# Shaping a minibinder against the sensor histidine kinase RcsC

Our target is the sensor histidine kinase RcsC from Methylobacteriaceae, possibly just one domain of it, and our binder has 71 residues. Every structure and binding outcome here is computed, not measured.

Target sequence: MTSDLDRHDQASRQEDPRQDELDAPCDAAPVVLLVEDDGLLLMEAADTLAEAGFTVLEAPHADQALKVLESRPDVEVLMTDVDMPLGSMNGFALARLVSRRWPRIPVLVVSGMGSPGPHDMPPGARFIPKPYAPSALVRTLHDTVRRAA

Starting binder: SRRRELRRRLRESLREVYPRIIEKHGFKDNPERQRAVRNAVYEVYKRHLDRGPDEDLSVEALYDEVLRALQ

The predicted pose of the binder on its target:
């Protein structure tokens, strides 16, 4: 009497799949690049998105975000906070730069500073005010990735 | 997944490490040191994620790692 009726009998796993379990084989877990210069907020947001099934790449400032974009063509969406005062550019500037250099990558901008002005964001970029519900963030990112596909 | 579980365990422990360092070293009135500690926390978090599963994710071990990264 065993629940192992399946034919998944792998008594020896020499060809271990790099110990990835379900991360890789789902039908294209979306790749999000998350940009935030507060290390605790970055860690928290990355955890939220990973729990929701995203593949999360992290950058603590705009310069690192650009390096990731240059090396990872599989990034499907950029999510950036606006208020990054000690970096080379804030999140609105980063969003505009990314929209010009990688026009196929949609951009989501997150900020506690209220509504963006008419020229703050590139066309088609989406905005989420802080504070936000994690479920609303996840839905918005899924919608964004789906529409860009 | 194992990576999601690793993120969760690291996050839970490191969230406890941060305030203990701030309190123990008297950084409550020092925003620059507070930011440095938060960035050290992120570096330790990232290092464990990049290395893959690590068995010592205790608050005590991570505390020491964050202090070393703060240097």
């Amino acid at each position: 009497m065993t629940s192992d009726l399946d034919r998944h009998d792998q008594a020896s796993r020499q060809e271990d799949p790099r110990q990835d379990e379900l991360d890789a084989p789902c039908d294209a877990a979306p790749v999000v690049l998350l940009v935030e210069d507060d290390g605790l907020l970055l860690m928290e947001a990355a955890d939220t998105l990973a729990e929701a099934g995203f593949t999360v790449l992290e950058a603590p400032h705009a310069d690192q975000a650009l390096k990731v974009l240059e090396s990872r063509p599989d990034v499907e969406v950029l999510m950036t906070d606006v208020d990054m005062p000690l970096g080379s550019m804030n999140g609105f500037a980063l969003a505009r730069l990314v929209s010009r250099r990688w026009p196929r990558i949609p951009v989501l901008v997150v900020s506690g500073m209220g509504s963006p002005g008419p020229h703050d964001m590139p066309p088609g970029a989406r905005f989420i005010p802080k504070p936000y519900a994690p479920s609303a963030l996840v839905r918005t990112l899924h919608d964004t990735v789906r529409r860009a596909a | 997944s194992r990576r999601r579980e690793l993120r969760r365990r690291l996050r839970e422990s490191l969230r406890e490490v941060y305030p203990r360092i701030i309190e123990k070293h008297g950084f409550k009135d020092n925003p620059e040191r507070q930011r440095a500690v938060r960035n050290a926390v992120y570096e330790v978090y990232k290092r464990h994620l990049d290395r893959g599963p690590d068995e010592d994710l205790s608050v005590e071990a991570l505390y020491d790692e964050v202090l070393r990264a703060l240097q």

The binder lays two helices against an acidic surface with a hydrophobic patch at target L40 and M43. From helix 1, R7, R11 and R15 form salt bridges with target E58, D47 and E44, while L14 and Y18 touch the patch. From helix 2, V41 and Y45 also meet the patch, Y42 lies beside it, and R38 and K46 pair with target D38 and E58.

Each design is made from the parent sequence, meaning the best so far, and its replacements carry forward only if it improves on that parent.

## Around target D47, A50 and E58

Problem: Binder R4 touches target A50 and E51, and R7 touches A50 and pairs with E58. Can a design with R4->L and R7->F out-bind the parent sequence in the prediction?

Solution: No, it falls short and is dropped. No reliable pose emerges. Losing positive charge beside acidic residues is a plausible cause, though the two replacements cannot be separated.

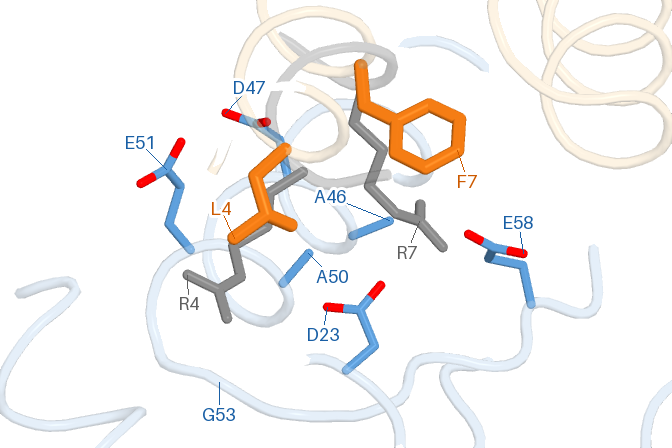
R4->L and R7->F laid onto the parent's pose near target A50, E51 and E58, with old side chains gray, new ones orange and target residues blue. Throughout, dashed lines are the polar contacts of just the one model drawn; a bond that most other predictions lack is treated as absent in the text.

Problem: Binder R11 pairs with target D47, Y45 rests on target M43, R8 grazes target D47 and E51, and P19 has no steady contact. Would R8->D, R11->Y, P19->D and Y45->K make predicted binding better or worse?

Solution: Far worse, so the parent stays. The binder cannot be placed with confidence. Removing two arginines and adding two aspartates probably suits an acidic partner poorly.

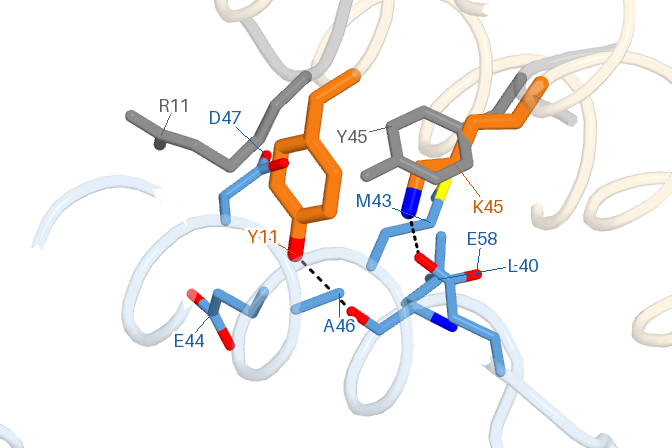
R11->Y and Y45->K near target M43, D47 and E58.

Problem: Take binder Y45 again, resting on target M43. Does Y45->R alone make the modelled binder less effective?

Solution: No, more effective, and this becomes the parent sequence. R45 keeps the M43 contact and bridges target D47 and E58. Binder R11 gains a salt bridge to target E51, while K46 loses its own to E58. Arginine seems to do two jobs, laying its stem on methionine while its broad guanidinium tip serves both acids.

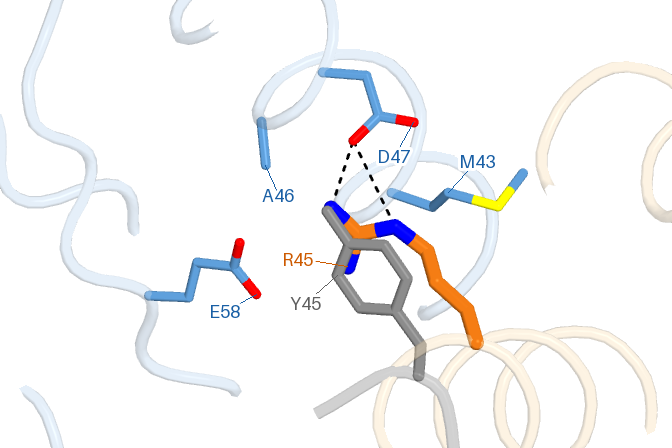
Y45->R among target M43, A46, D47 and E58.

Problem: Binder R45 now engages target M43, D47 and E58. After R45->K, does predicted binding go down?

Solution: Yes, sharply, so R45 stays. The pose shifts, and lysine keeps only the E58 salt bridge. Charge alone appears insufficient, perhaps because lysine's compact amine cannot span both acids.

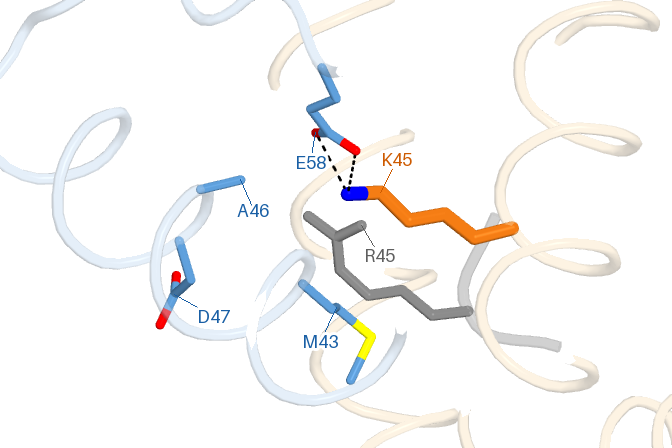
R45->K among target M43, A46, D47 and E58.

## From target D37 across the hydrophobic patch

Problem: Binder R4 hydrogen-bonds to the backbone of target E51, R11 pairs with target D47 and E51, Y18 covers target L40, and R35 holds target D37. Can R4->D, R11->M, Y18->L and R35->L together beat the parent's predicted binding?

Solution: No, the design ties and is not kept. In a shifted pose, D4 has no steady contact, L18 only brushes target L40, and binder L14 leaves target M43. However, M11 meets target M43 and E44, and L35 meets target D38. New packing may offset the lost polar contacts.

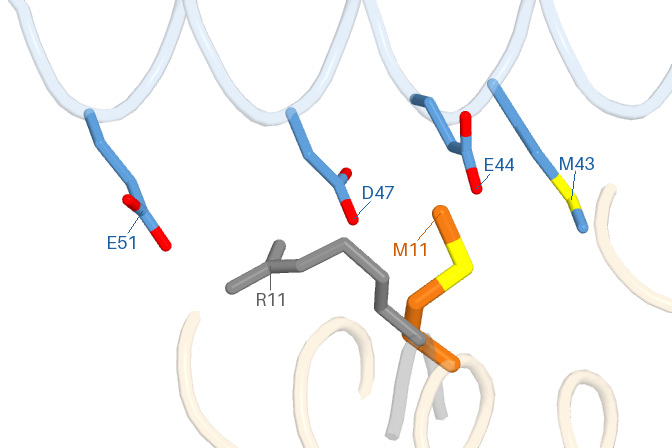
R11->M near target M43, E44, D47 and E51.

Problem: Binder Y42 lies against target G39, L42 and E58 and hydrogen-bonds to E58, while R2 has no steady partner. Would a design with R2->I and Y42->W be expected to bind better or worse?

Solution: Better, and both replacements carry forward. The pose shifts, and W42 keeps tyrosine's contacts, hydrogen bond included, while also reaching target P60. I2 stays out of contact. The larger ring, which still carries a hydrogen-bond donor, is a likely explanation, although this pair does not isolate it.

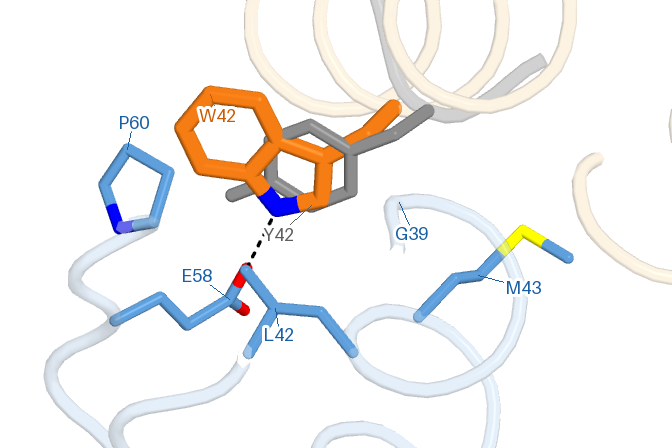
Y42->W beside target G39, L42, E58 and P60.

Problem: Binder R35 forms a salt bridge with target D37 and a hydrogen bond to its backbone. Does R35->H render the binder less effective in the model?

Solution: Yes, less effective, and the parent stands. Histidine keeps the backbone bond and touches target D37 and L86, but the salt bridge goes. A short, mostly neutral ring may suit this acid less well. Still, leucine here was part of a tie, so charge need not be the whole story.

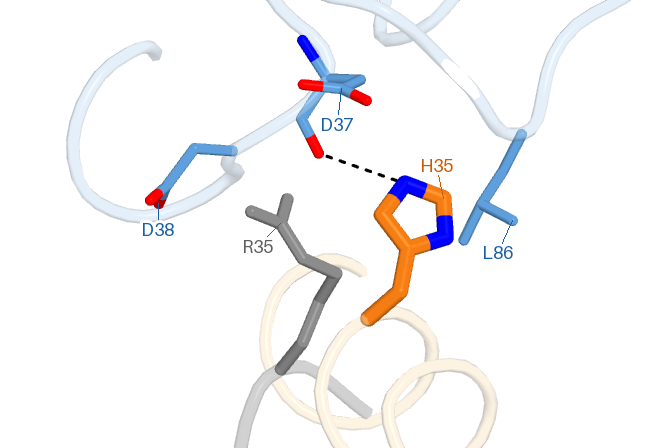
R35->H near target D37, D38 and L86.

Problem: Binder R38 pairs with target D38 and leans on target L40, while R45 spans target M43, D47 and E58. After R38->E and R45->L, does computed binding fall?

Solution: Yes, a long way, and both are discarded. There is no trustworthy pose to inspect. Glutamate would be expected to repel target D38, and leucine cannot form salt bridges, so either or both may be responsible.

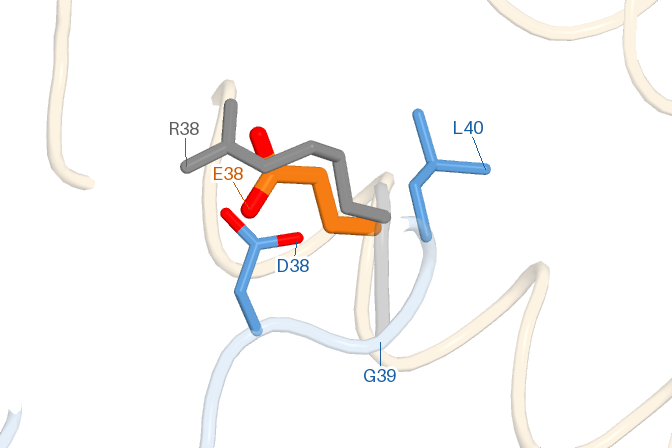
R38->E laid onto the parent's pose beside target D38, G39 and L40.

Problem: Binder R11 lies along target M43 and E44 and pairs with D47 and E51, while V41 touches target L40. Can the design with R11->A and V41->L out-bind its parent in the model?

Solution: No, it ties, and the parent remains. The pose shifts, A11 scarcely reaches target D47, and binder R7 stops packing against that residue. Meanwhile L41 and W42 settle on target M43. The salt bridges of R11 seem dispensable, at least when packing grows elsewhere.

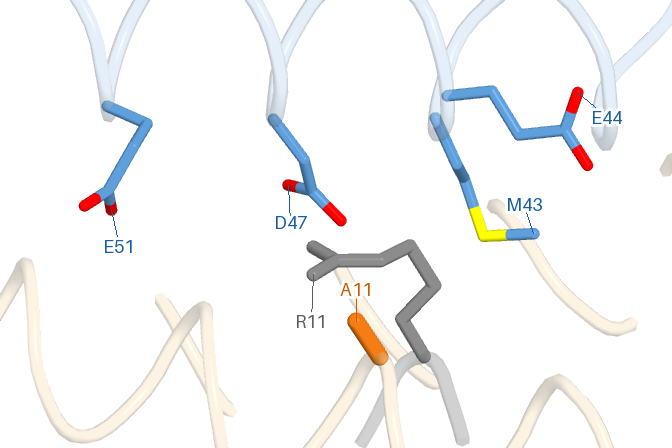
R11->A near target M43, E44, D47 and E51.

Problem: Binder Y18, R38 and V41 all touch target L40, and R38 also pairs with target D38. Would Y18->L, R38->E and V41->Y leave predicted binding better or worse?

Solution: Far worse, with no dependable pose, so none is kept. Both designs carrying R38->E fare badly, which fits charge repulsion without proving it. A bulky tyrosine at binder position 41 might also crowd the patch.

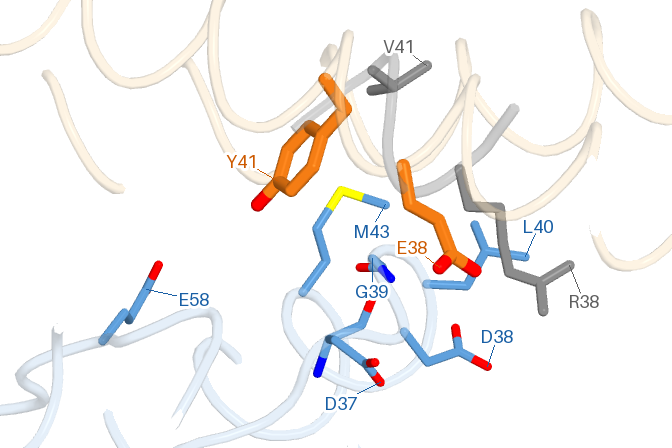
R38->E and V41->Y near target D38, L40 and M43.

## Helix 1 and the edges of the interface

Problem: Binder R15 pairs with target E44, R35 holds target D37, and E16 has no steady contact. Do R15->L, E16->I and R35->K make the modelled binder less effective?

Solution: No, more effective, and all three enter the parent sequence. L15 rests on target M43, K35 touches D37 and keeps the salt bridge, and I16 stays out of contact. Covering methionine while preserving the charge pair at D37 may explain the gain, but no single replacement can claim it.

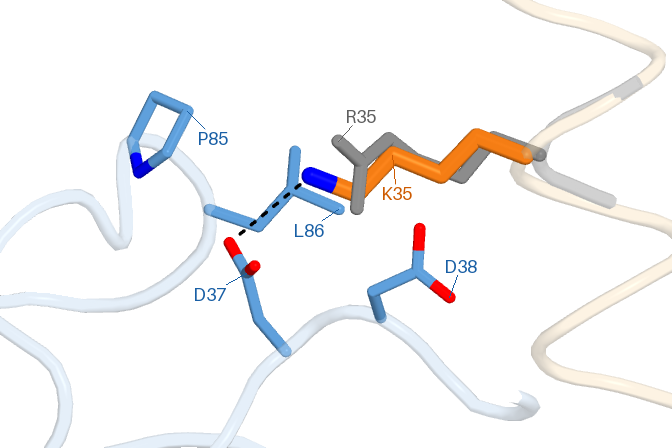
R35->K near target D37, D38, P85 and L86.

Problem: Binder E12 makes no lasting contact with the target. After E12->R, does predicted binding drop?

Solution: No, it stays level, and the parent is retained. R12 finds no partner either. Binder R8 gains a salt bridge to target E51 and R11 gains contact with target M43, so extra contacts need not mean a better prediction.

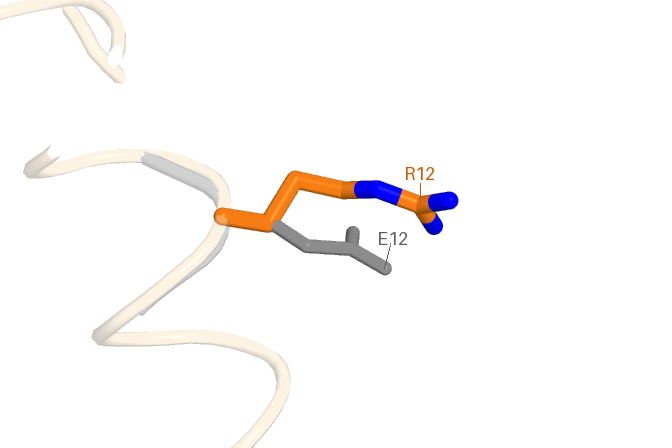
E12->R, with the old binder laid onto the new pose and no target residue close enough to draw.

Problem: Binder R4 pairs with target E51, R7 with target D47 while touching A50, and K35 with target D37. Binder N39 hydrogen-bonds to the backbone of target D37 and G39. Can R4->Y, R7->L, K35->L and N39->K outdo the parent's computed binding?

Solution: No, the design falls far short and is set aside. Its placement is uncertain. Stripping polar partners from both ends of the interface probably costs too much, though we cannot divide the blame.

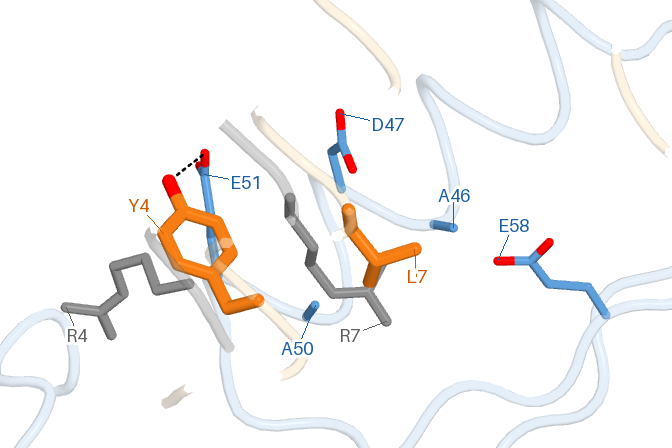
R7->L and R4->Y near target D47, A50, E51 and E58.

Problem: Binder I2 and E12 in helix 1, K46 in helix 2 and S58 in a loop all lack steady target contacts. Would I2->A, E12->R, K46->Q and S58->T be predicted to bind better or worse?

Solution: Better, and all four carry forward. Q46 just grazes target E58, and the others remain out of contact. Elsewhere, binder R4 gains contact with target A50, and R8 pairs with target E51. That pair also appeared when E12->R alone tied, so the contacts do not clearly explain this gain.

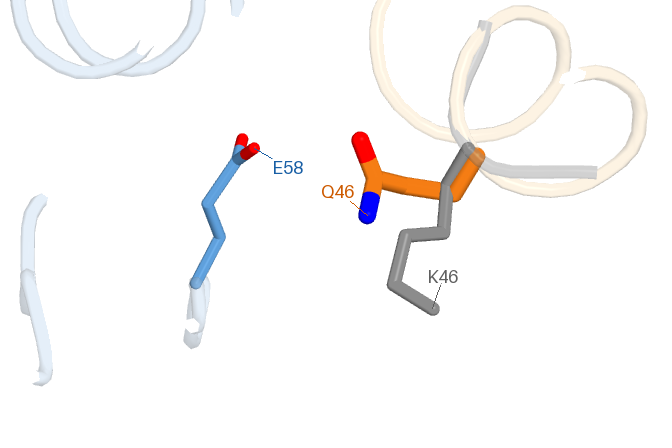
K46->Q beside target E58.

## Both helices around target E58 and P60

Problem: Binder R7 bridges target D47 and E58 and touches A50, and R11 engages target M43 and D47. Binder K35 meets target D37 and L86, and N39 bonds to the target backbone. Do R7->F, R11->P, K35->L and N39->L make the binder less effective in the prediction?

Solution: Yes, far less effective, so the parent stays. F7 touches target D47, P11 hardly reaches target M43, L35 lies on target D37 and D38, and L39 meets target P60. Packing rearranges across the hydrophobic patch, and binder R4 loses its contacts. Nonpolar groups now face acids, probably a poor exchange, and proline may distort helix 1.

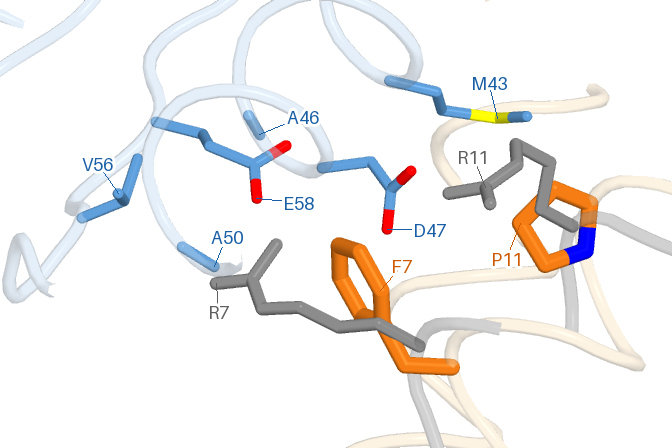
R7->F and R11->P near target M43, D47, A50 and E58.

Problem: Binder W42 covers target G39, L42, E58 and P60 and hydrogen-bonds to E58. After W42->Y, does modelled binding go down?

Solution: Yes, it goes down, and W42 is kept. Tyrosine preserves the other contacts but misses P60. This single reversal shows that the prediction favors tryptophan itself, probably for its longer reach.

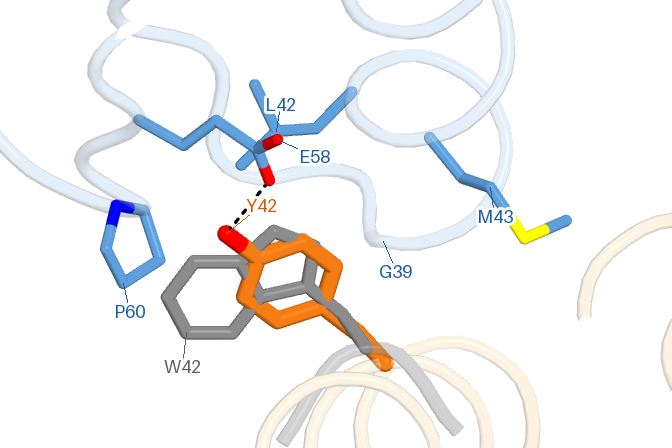
W42->Y beside target G39, L42, E58 and P60.

## The whole interface

The best design carries R2->A, E12->R, R15->L, E16->I, R35->K, Y42->W, Y45->R, K46->Q and S58->T. It is predicted to bind far better than the start, with a confidently modelled interface.

Final binder: SARRELRRRLRRSLLIVYPRIIEKHGFKDNPERQKAVRNAVWEVRQRHLDRGPDEDLTVEALYDEVLRALQ

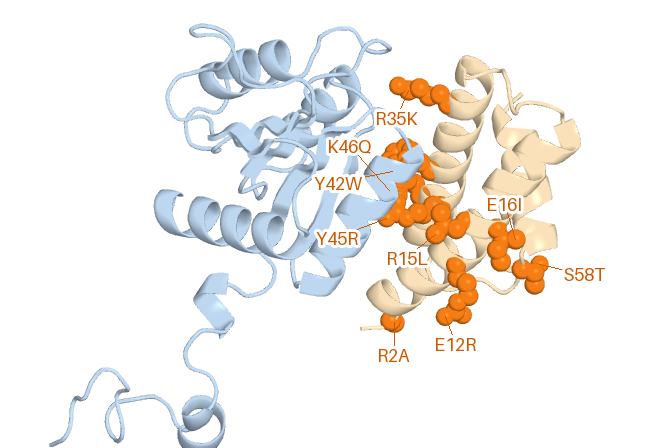
The final complex, with the target pale blue, the binder pale orange and side chains that differ from the start as orange spheres.

The predictions favor a binder that covers target L40 and M43 and meets the surrounding acids with positive charge. The clearest preferences lie on binder helix 2. Position 45 favors arginine, which touches target M43 and bridges D47 and E58, over tyrosine or lysine. Position 42 favors tryptophan, which reaches target P60. At position 35, arginine beats histidine beside target D37, and lysine serves in the best design.

Evidence from combined replacements is less direct. It favors keeping binder R7 and R38 opposite acids, N39 against the target backbone, and leucine at position 15 on target M43. Binder Y18 and V41 cover target L40, though they, like R4 and R11, can change in some combinations without a predicted loss. The predictions argue against an acid facing target D38, proline within helix 1, and trading the polar contacts at both ends of the interface for hydrophobic bulk.